# Side chains at the interface between a nanobody and FliT

The target was the flagellar protein FliT from Carnobacterium: MTTDTEWAELRTNVLKNIMILMETWNGSPDEAVEIIAGNQENLDHLKAIEQKLSEDAAFQYTQAEKQLLTVIIPCQQQMMAAIRGEKLKLMNKMKQINQKNKVRDNYVSVERASVFIDKGV

The starting nanobody, numbered sequentially along its chain, was: QVQLVESGGGLVQAGGSLRLSCAASGSIGSINIWGWYRQAPGKERELVAAISSKGRIVYADSVKGRFTISRDNAKNTVYLQMNSLKPEDTAVYYCNFLQVTRTGGTNVVDDYWGKGTPVTVSS

Co-folded model of the target and the binder:
């Protein structure tokens, strides 16, 4: 039967695997999506380990694990911020394209009429 | 493939110092984490310190302020400077090296371990 100490050692290793994959990030939004998806197996392992630990041990990280989390959590926040920034760029490009199409299509039936600009200015 | 060579263990009096070294050779990638673990008799192996290729450092609470992990990228070597040693630090110390490799179009973590080096701290 695996002890709480053995489960805690496995938890530390899973956190290290999460961190090293995040450290592959080159700063791009596309890679951030891939890294977050690639860490899903590690997150599933972490949940399984926490289900096996005693209630008190499962909710208390060691000091070393807390230090790993101080790296992991801000890195995840930075990756999510990059993804949100890319979404904003794409939304702005859509607005520019719709504005150009609206001016160009003054006399032409809009075959993309299912998508309208929701505001003018 | 990566090969690890450890050195620097031994017997020391309480209050003394030791420096452990571990050198990696072979296919060394740019994204990696060095670790030092230790295992005392009858206990599970625990993380003592880790340092990533981006310079992130982690210590176990029991060694913080006394041990210093460092790396020399030109030599592909990690060090553990152990100061103010206590009998409780007696253990086999293991070098660990993780790096990312690309297998089948995905990033995979490869894990390498040293043979271990005994450290004994006497009263």
């Amino acid at each position: 039967m695996t002890t709480d100490t053995e489960w805690a050692e496995l938890r530390t290793n899973v956190l290290k695997n999460i961190m090293i994959l995040m450290e592959t990030w080159n700063g791009s939004p596309d890679e951030a999506v891939e890294i977050i998806a690639g860490n899903q197996e590690n997150l599933d392992h972490l949940k399984a380990i926490e289900q096996k630990l005693s209630e008190d041990a499962a909710f208390q990280y060691t000091q070393a694990e807390k230090q790993l989390l101080t790296v992991i959590i801000p890195c995840q926040q930075q990756m999510m911020a990059a993804i949100r920034g890319e979404k904003l760029k794409l939304m702005n490009k859509m607005k520019q394209i719709n504005q150009k199409n609206k001016v160009r299509d003054n006399y032409v039936s809009v075959e993309r009429a299912s998508v309208f600009i929701d505001k003018g200015v | 493939q990566v090969q690890l060579v450890e050195s620097g263990g031994g017997l020391v009096q309480a209050g003394g110092s030791l420096r452990l070294s571990c050198a990696a050779s072979g296919s060394i990638g740019s994204i990696n984490i060095w670790g030092w673990y230790r295992q005392a008799p009858g206990k599970e192996r625990e993380l003592v310190a880790a340092i990533s290729s981006k310079g992130r450092i982690v210590y176990a609470d029991s060694v913080k302020g006394r041990f210093t992990i460092s790396r020399d990228n030109a030599k592909n070597t990690v060090y553990l400077q152990m100061n103010s040693l206590k009998p409780e630090d007696t253990a086999v110390y293991y070098c660990n090296f993780l790096q990312v490799t690309r297998t089948g179009g995905t990033n995979v973590v490869d894990d390498y371990w040293g043979k271990g080096t005994p450290v004994t701290v006497s009263s």

Every structure and binding outcome described here was computed, not measured.

## The CDR loops and the helical face

The first variant put alanine in place of Ile33, isoleucine in place of Arg56 and glutamate in place of Asp110. Ile33 in CDR1 had packed against the target's Met19 and Ile20, Arg56 in CDR2 against its Val71, and Asp110 in CDR3 had no lasting contact. Predicted affinity was far lower. No reliable pose emerged, leaving the cause unresolved, and the starting design remained the parent.

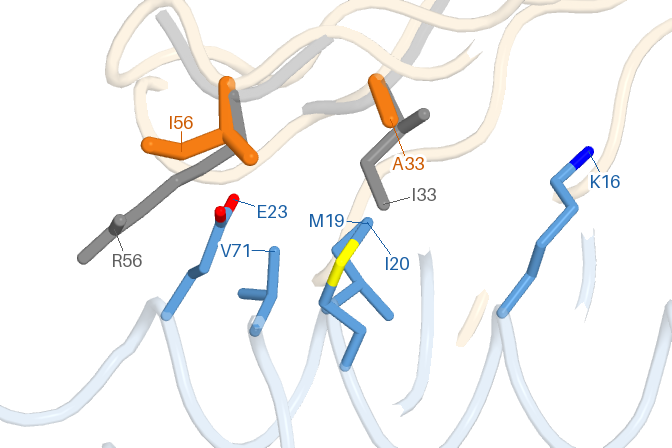
Ile56 and Ala33 laid onto the parent's pose near target Met19, Ile20 and Val71, with old side chains gray, new ones orange and target residues blue. Throughout, dashed lines are the polar contacts of just the one model drawn; the text follows the consensus of the predictions, so the two can differ.

Next came three CDR3 substitutions: arginine in place of Thr106, leucine in place of Asn107 and isoleucine in place of Val109. Thr106 had no steady partner, Asn107 grazed the target's Leu21 and Thr24, and Val109 rested on its Ile20 and Leu21. Predicted affinity increased, and this variant became the parent. Leu107 packed against target Leu21 and Ile35, Ile109 additionally reached Asn17, and Arg106 stayed free. The binder's Arg102 also gained a salt bridge to target Glu34. Fuller coverage of a hydrophobic patch probably helped, though no substitution was tested alone.

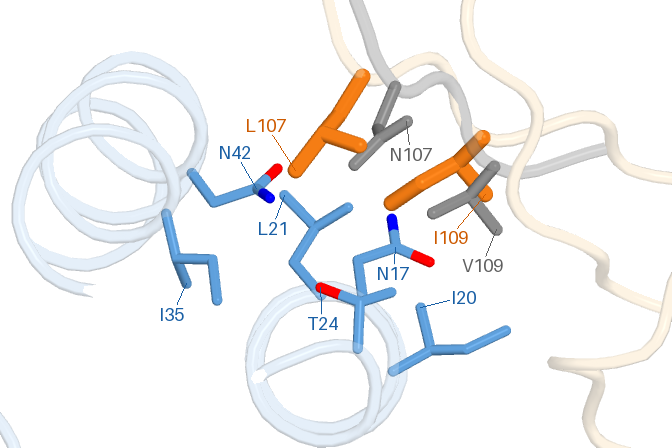
Ile109 and Leu107 beside target Asn17, Ile20, Leu21 and Ile35.

Valine in place of both Ile31 and Leu107 shortened side chains that lay against the target's Glu23 and Thr24, and its Leu21 and Ile35, respectively. This was predicted to weaken binding greatly. Val31 kept its partners, but Val107 lost Ile35 and only brushed Leu21, and the binder's Arg102 lost its salt bridge. The likeliest reading is that valine was too short at position 107.

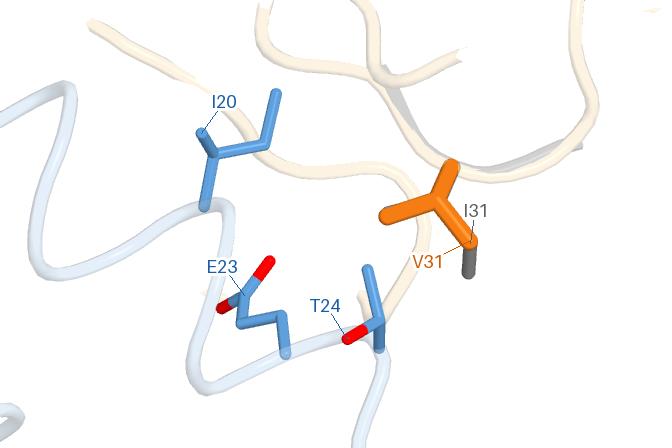
Valine in place of Ile31, near target Ile20, Glu23 and Thr24.

Another variant carried glutamate in place of Arg102, the partner of target Glu34, and in place of Ile109, which covered target Asn17, Ile20 and Leu21. The pair was predicted to be severely damaging, and no dependable pose was found. One new carboxylate would presumably face a like charge, while the other would give up water for a largely nonpolar surface.

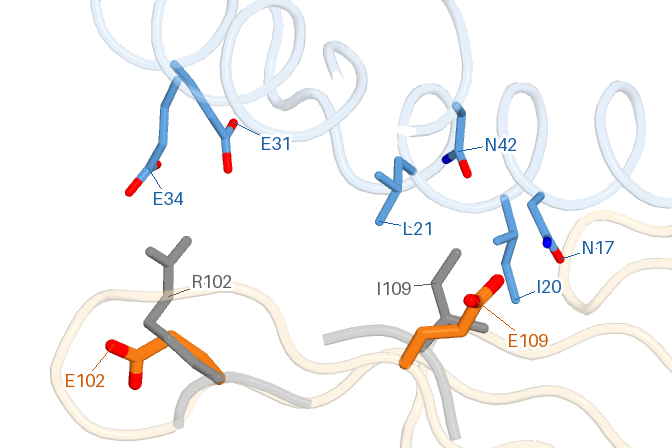
Glu109 and Glu102 laid onto the parent's pose, with target Ile20, Leu21, Glu31 and Glu34.

Threonine in place of Asn32 and serine in place of Gly105 altered residues that only skimmed the target's Ile20 and Glu34, respectively. Predicted affinity fell sharply. Thr32 still skimmed Ile20, Ser105 had no steady contact, and the binder's Arg102 lost its salt bridge. These changes hardly explain so large a drop, although replacing a flexible glycine may have disturbed the loop.

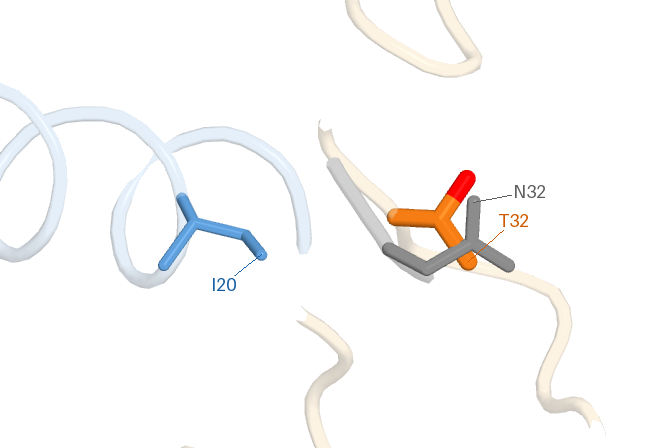
Threonine in place of Asn32, beside target Ile20.

## CDR3 and the surface around target Lys16

Tryptophan in place of Asn32 was combined with tyrosine in place of Asn96 and asparagine in place of Arg102. The old residues had, in turn, grazed target Ile20, hydrogen-bonded to Lys16 and paired with Glu34. The variant was predicted to destabilize the complex severely. Without a trustworthy pose, crowding by the aromatic rings and loss of the charge pair were only plausible causes.

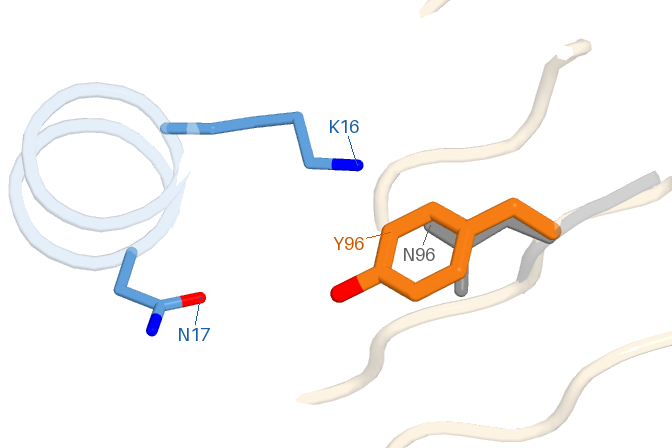
Tyr96 laid onto the parent's pose, near target Lys16 and Asn17.

The following variant had methionine in place of Gln99, serine in place of Arg102 and tyrosine in place of Leu107. Gln99 had only brushed target Ile20, whereas Arg102 held Glu34 and Leu107 covered Leu21 and Ile35. Predicted affinity was much lower, with no convincing pose. Serine could not make a salt bridge, and tyrosine may have fitted poorly where leucine had sat.

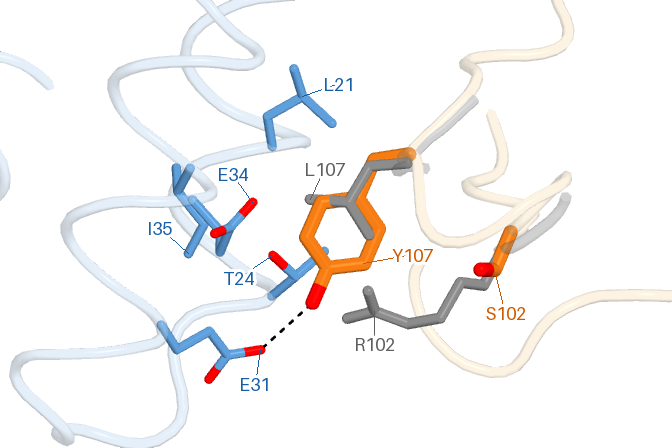
Tyr107 and Ser102 with target Leu21, Glu31, Glu34 and Ile35.

Serine in place of Arg102 appeared again, now with tyrosine in place of Leu98 and leucine in place of Val100. Leu98 had leaned on the target's Lys16, and Val100 on its Ile20, Leu21 and Thr24. Predicted affinity decreased. Tyr98 added packing on Ile20 and a hydrogen bond to Asn17, but Leu100 kept only faint contacts and Ser102 none. The pose shifted, and the binder's framework Tyr37 lost hydrogen bonds to target Asn13 and Lys16, suggesting that the larger side chains had displaced their neighbors.

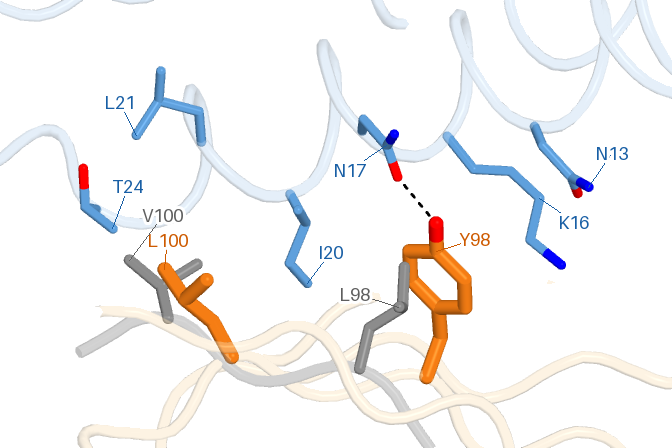
Tyr98 and Leu100 beside target Lys16, Asn17, Ile20, Leu21 and Thr24.

Glutamate in place of Asn96 changed a hydrogen-bond partner of target Lys16, while glycine in place of Ile109 removed the side chain lying over Asn17, Ile20 and Leu21. Together they were predicted to weaken binding. Glu96 formed a salt bridge with Lys16, and Gly109 made a backbone hydrogen bond to Asn17, but the pose moved and the binder's Tyr37 again lost both hydrogen bonds. The new polar links apparently did not repay those losses and the missing hydrophobic packing.

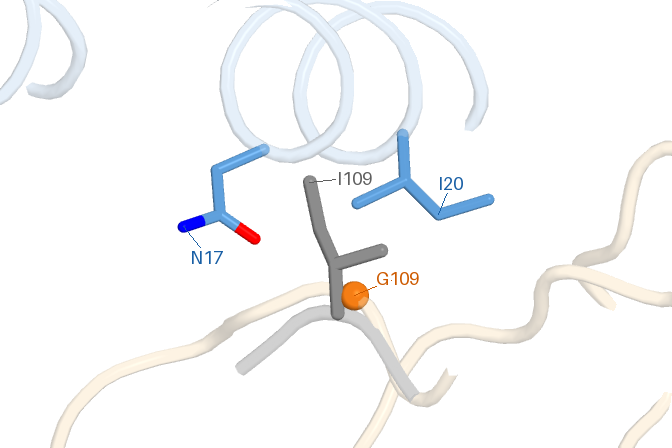
Glycine in place of Ile109 near target Asn17 and Ile20, with the parent laid onto the new pose.

## CDR1, CDR2 and the surface from target Lys16 to Val71

Tyrosine in place of Ser52 came with asparagine in place of Gly105. Ser52 in CDR2 had hydrogen-bonded to the target's Glu23, and Gly105 had lightly touched its Glu34. Predicted affinity dropped steeply, and no pose could be trusted. A ring may not fit where the small hydroxyl met Glu23, though the lost glycine could also have mattered.

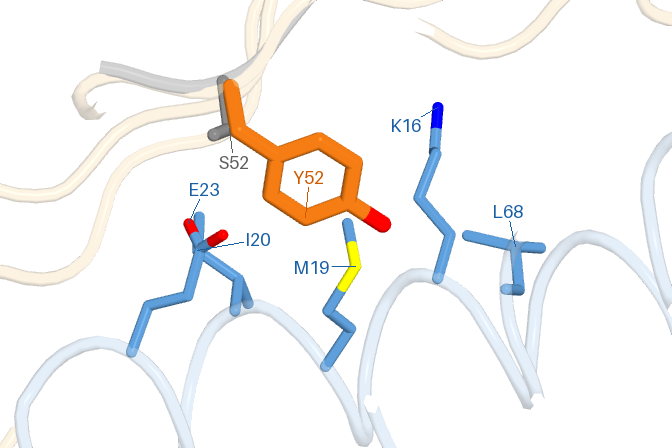
Tyr52 laid onto the parent's pose, among target Met19, Ile20, Glu23 and Leu68.

With isoleucine in place of Asn32, at the fringe of target Ile20, and methionine in place of Leu98, against target Lys16, predicted affinity was lower. Ile32 remained peripheral, while Met98 spread across Lys16, Asn17 and Ile20. The contacts gave no clear reason for the decline, and touching more residues did not guarantee a better prediction.

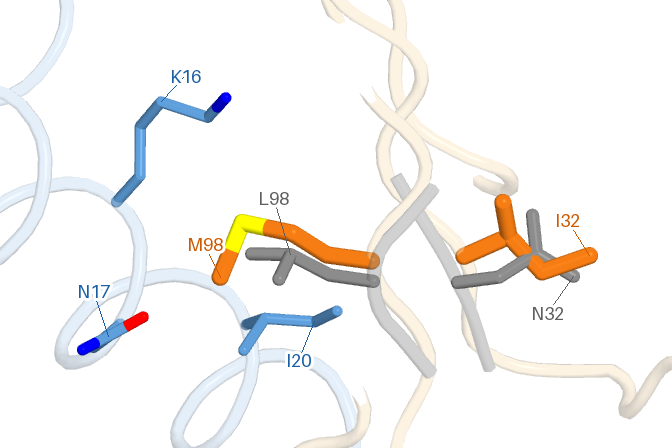
Met98 and Ile32 near target Lys16, Asn17 and Ile20.

Arginine in place of Ile33, histidine in place of Ser52 and proline in place of Tyr59 were tried together. Ile33 had packed on target Lys16 and Ile20, Ser52 had bonded to Glu23, and the Tyr59 backbone to Gln67. The set was predicted to be highly damaging and gave no reliable pose. Arginine might repel Lys16, histidine might crowd Glu23, and proline lacks a backbone NH to donate.

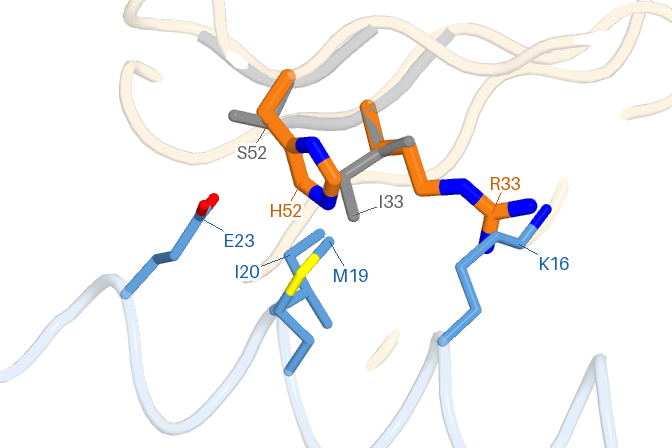
His52 and Arg33 laid onto the parent's pose, with target Lys16, Ile20 and Glu23.

Isoleucine in place of Val58 was paired with glutamine in place of Leu98. Val58 in CDR2 had rested on the target's Ala64, Gln67 and Leu68, and Leu98 on its Lys16. This was predicted to strengthen binding, and the variant became the parent. Ile58 kept its partners and reached target Met19, while Gln98 hydrogen-bonded to both Lys16 and Asn17, although the binder's Tyr37 lost its bond to Lys16. The extra carbon plausibly filled space between helices, and the amide suited two polar partners, but their contributions were not separated.

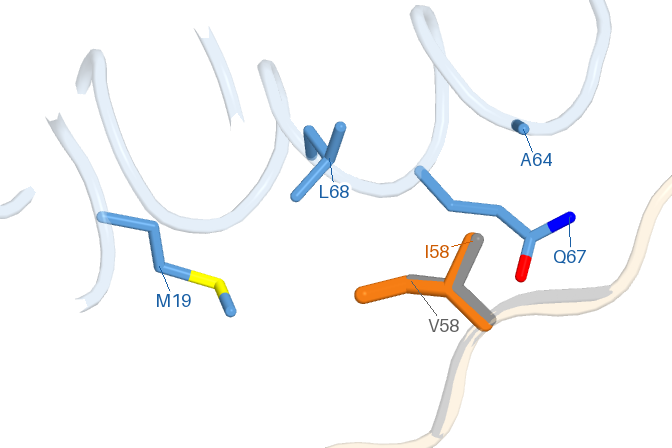
Isoleucine in place of Val58, among target Met19, Ala64, Gln67 and Leu68.

On this parent, alanine in place of Ile33 joined methionine in place of Trp34 and arginine in place of Lys54. Ile33 had covered target Lys16 and Ile20, Trp34 had no steady contact, and Lys54 lay against Glu23. Predicted affinity was essentially unchanged, so the parent was kept. Ala33 retained only Ile20 and Met34 made no lasting contact. Arg54 bonded to the Glu23 backbone, and the binder's Asp61 to the backbones of target Gln63 and Ala64, perhaps offsetting the lost packing.

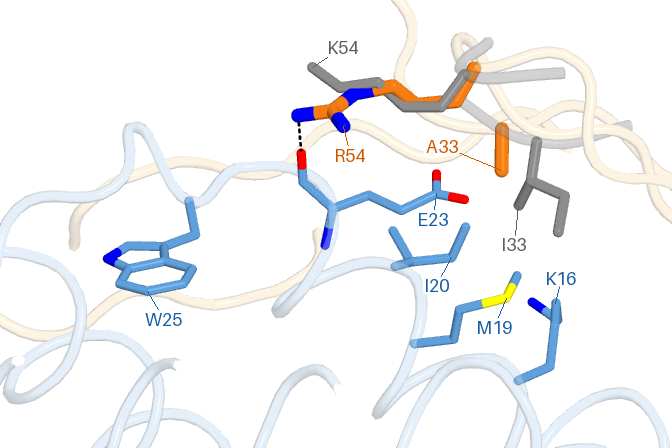
Arg54 and Ala33 near target Lys16, Ile20 and Glu23.

Alanine in place of Ile33 was also combined with isoleucine in place of Arg56, which had packed on target Val71. The pair was predicted to be tolerated, without displacing the parent. Ala33 scarcely reached Ile20, but Ile56 touched both Met19 and Val71, possibly compensating. Both substitutions had been in the first variant, so its steep predicted loss may have reflected Glu110 or the different parent.

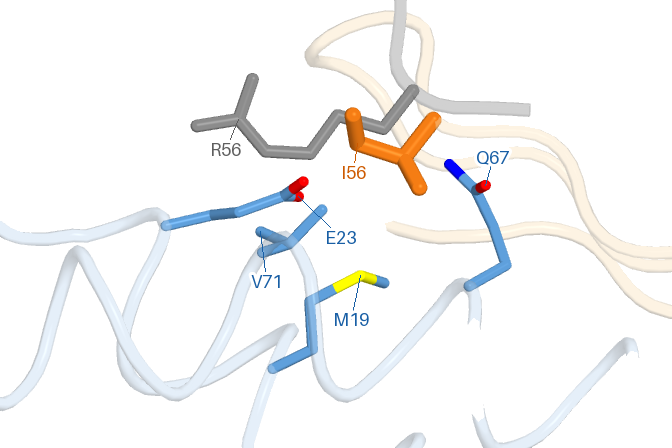
Isoleucine in place of Arg56, near target Met19 and Val71.

A further variant put alanine in place of Ile33, over target Lys16 and Ile20, and arginine in place of Lys54, against Glu23, while keeping Trp34. Predicted affinity decreased. Arg54 bonded to the backbones of target Glu23 and Trp25, but Ala33 hardly met Ile20, and the binder's Ile31 lost Ile20 too. Thinner packing may have been responsible, though the contacts did not clearly explain why the version with Met34 fared better.

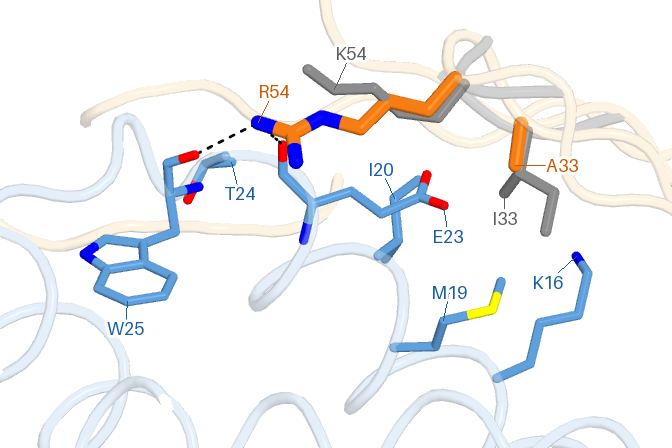
Arg54 and Ala33 with target Lys16, Ile20, Glu23 and Trp25.

## The whole interface

The best design carried Ile58, Gln98, Arg106, Leu107 and Ile109. Its interface was modelled with confidence, and its predicted affinity was far higher than that of the starting nanobody.

Its sequence was: QVQLVESGGGLVQAGGSLRLSCAASGSIGSINIWGWYRQAPGKERELVAAISSKGRIIYADSVKGRFTISRDNAKNTVYLQMNSLKPEDTAVYYCNFQQVTRTGGRLVIDDYWGKGTPVTVSS

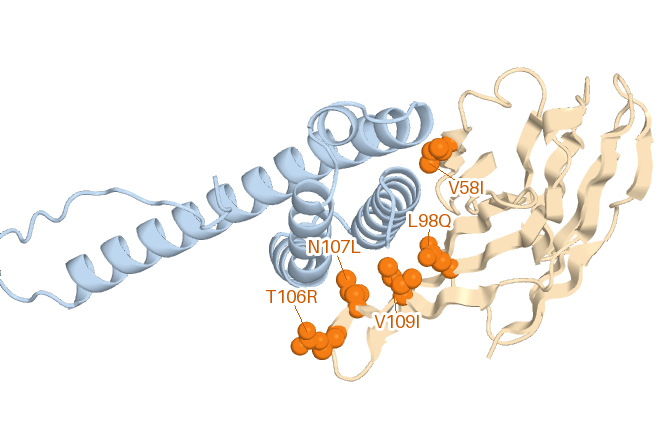
The final complex, with the target pale blue, the binder pale orange and the substituted side chains as orange spheres.

The predictions favored aliphatic side chains over the target's Ile20, Leu21 and Ile35, supplied by the binder's Ile31, Ile33, Val100, Leu107 and Ile109, with Ile58 against target Met19 and Leu68. Polar sites favored matching partners: the binder's Asn96 and Gln98 at target Lys16 and Asn17, Tyr37 at Asn13, a small Ser52 at Glu23, and a positive Arg102 at Glu31 and Glu34.

Because substitutions came in groups, the cautions are inferences. The predictions disfavored variants that replaced the binder's Arg102 or Gly105, placed rings at 52, 96 or 107, shortened Leu107, or stripped the hydrophobic side chain from 109. Binder positions 33, 54 and 56 allowed change in some combinations, but without a predicted gain.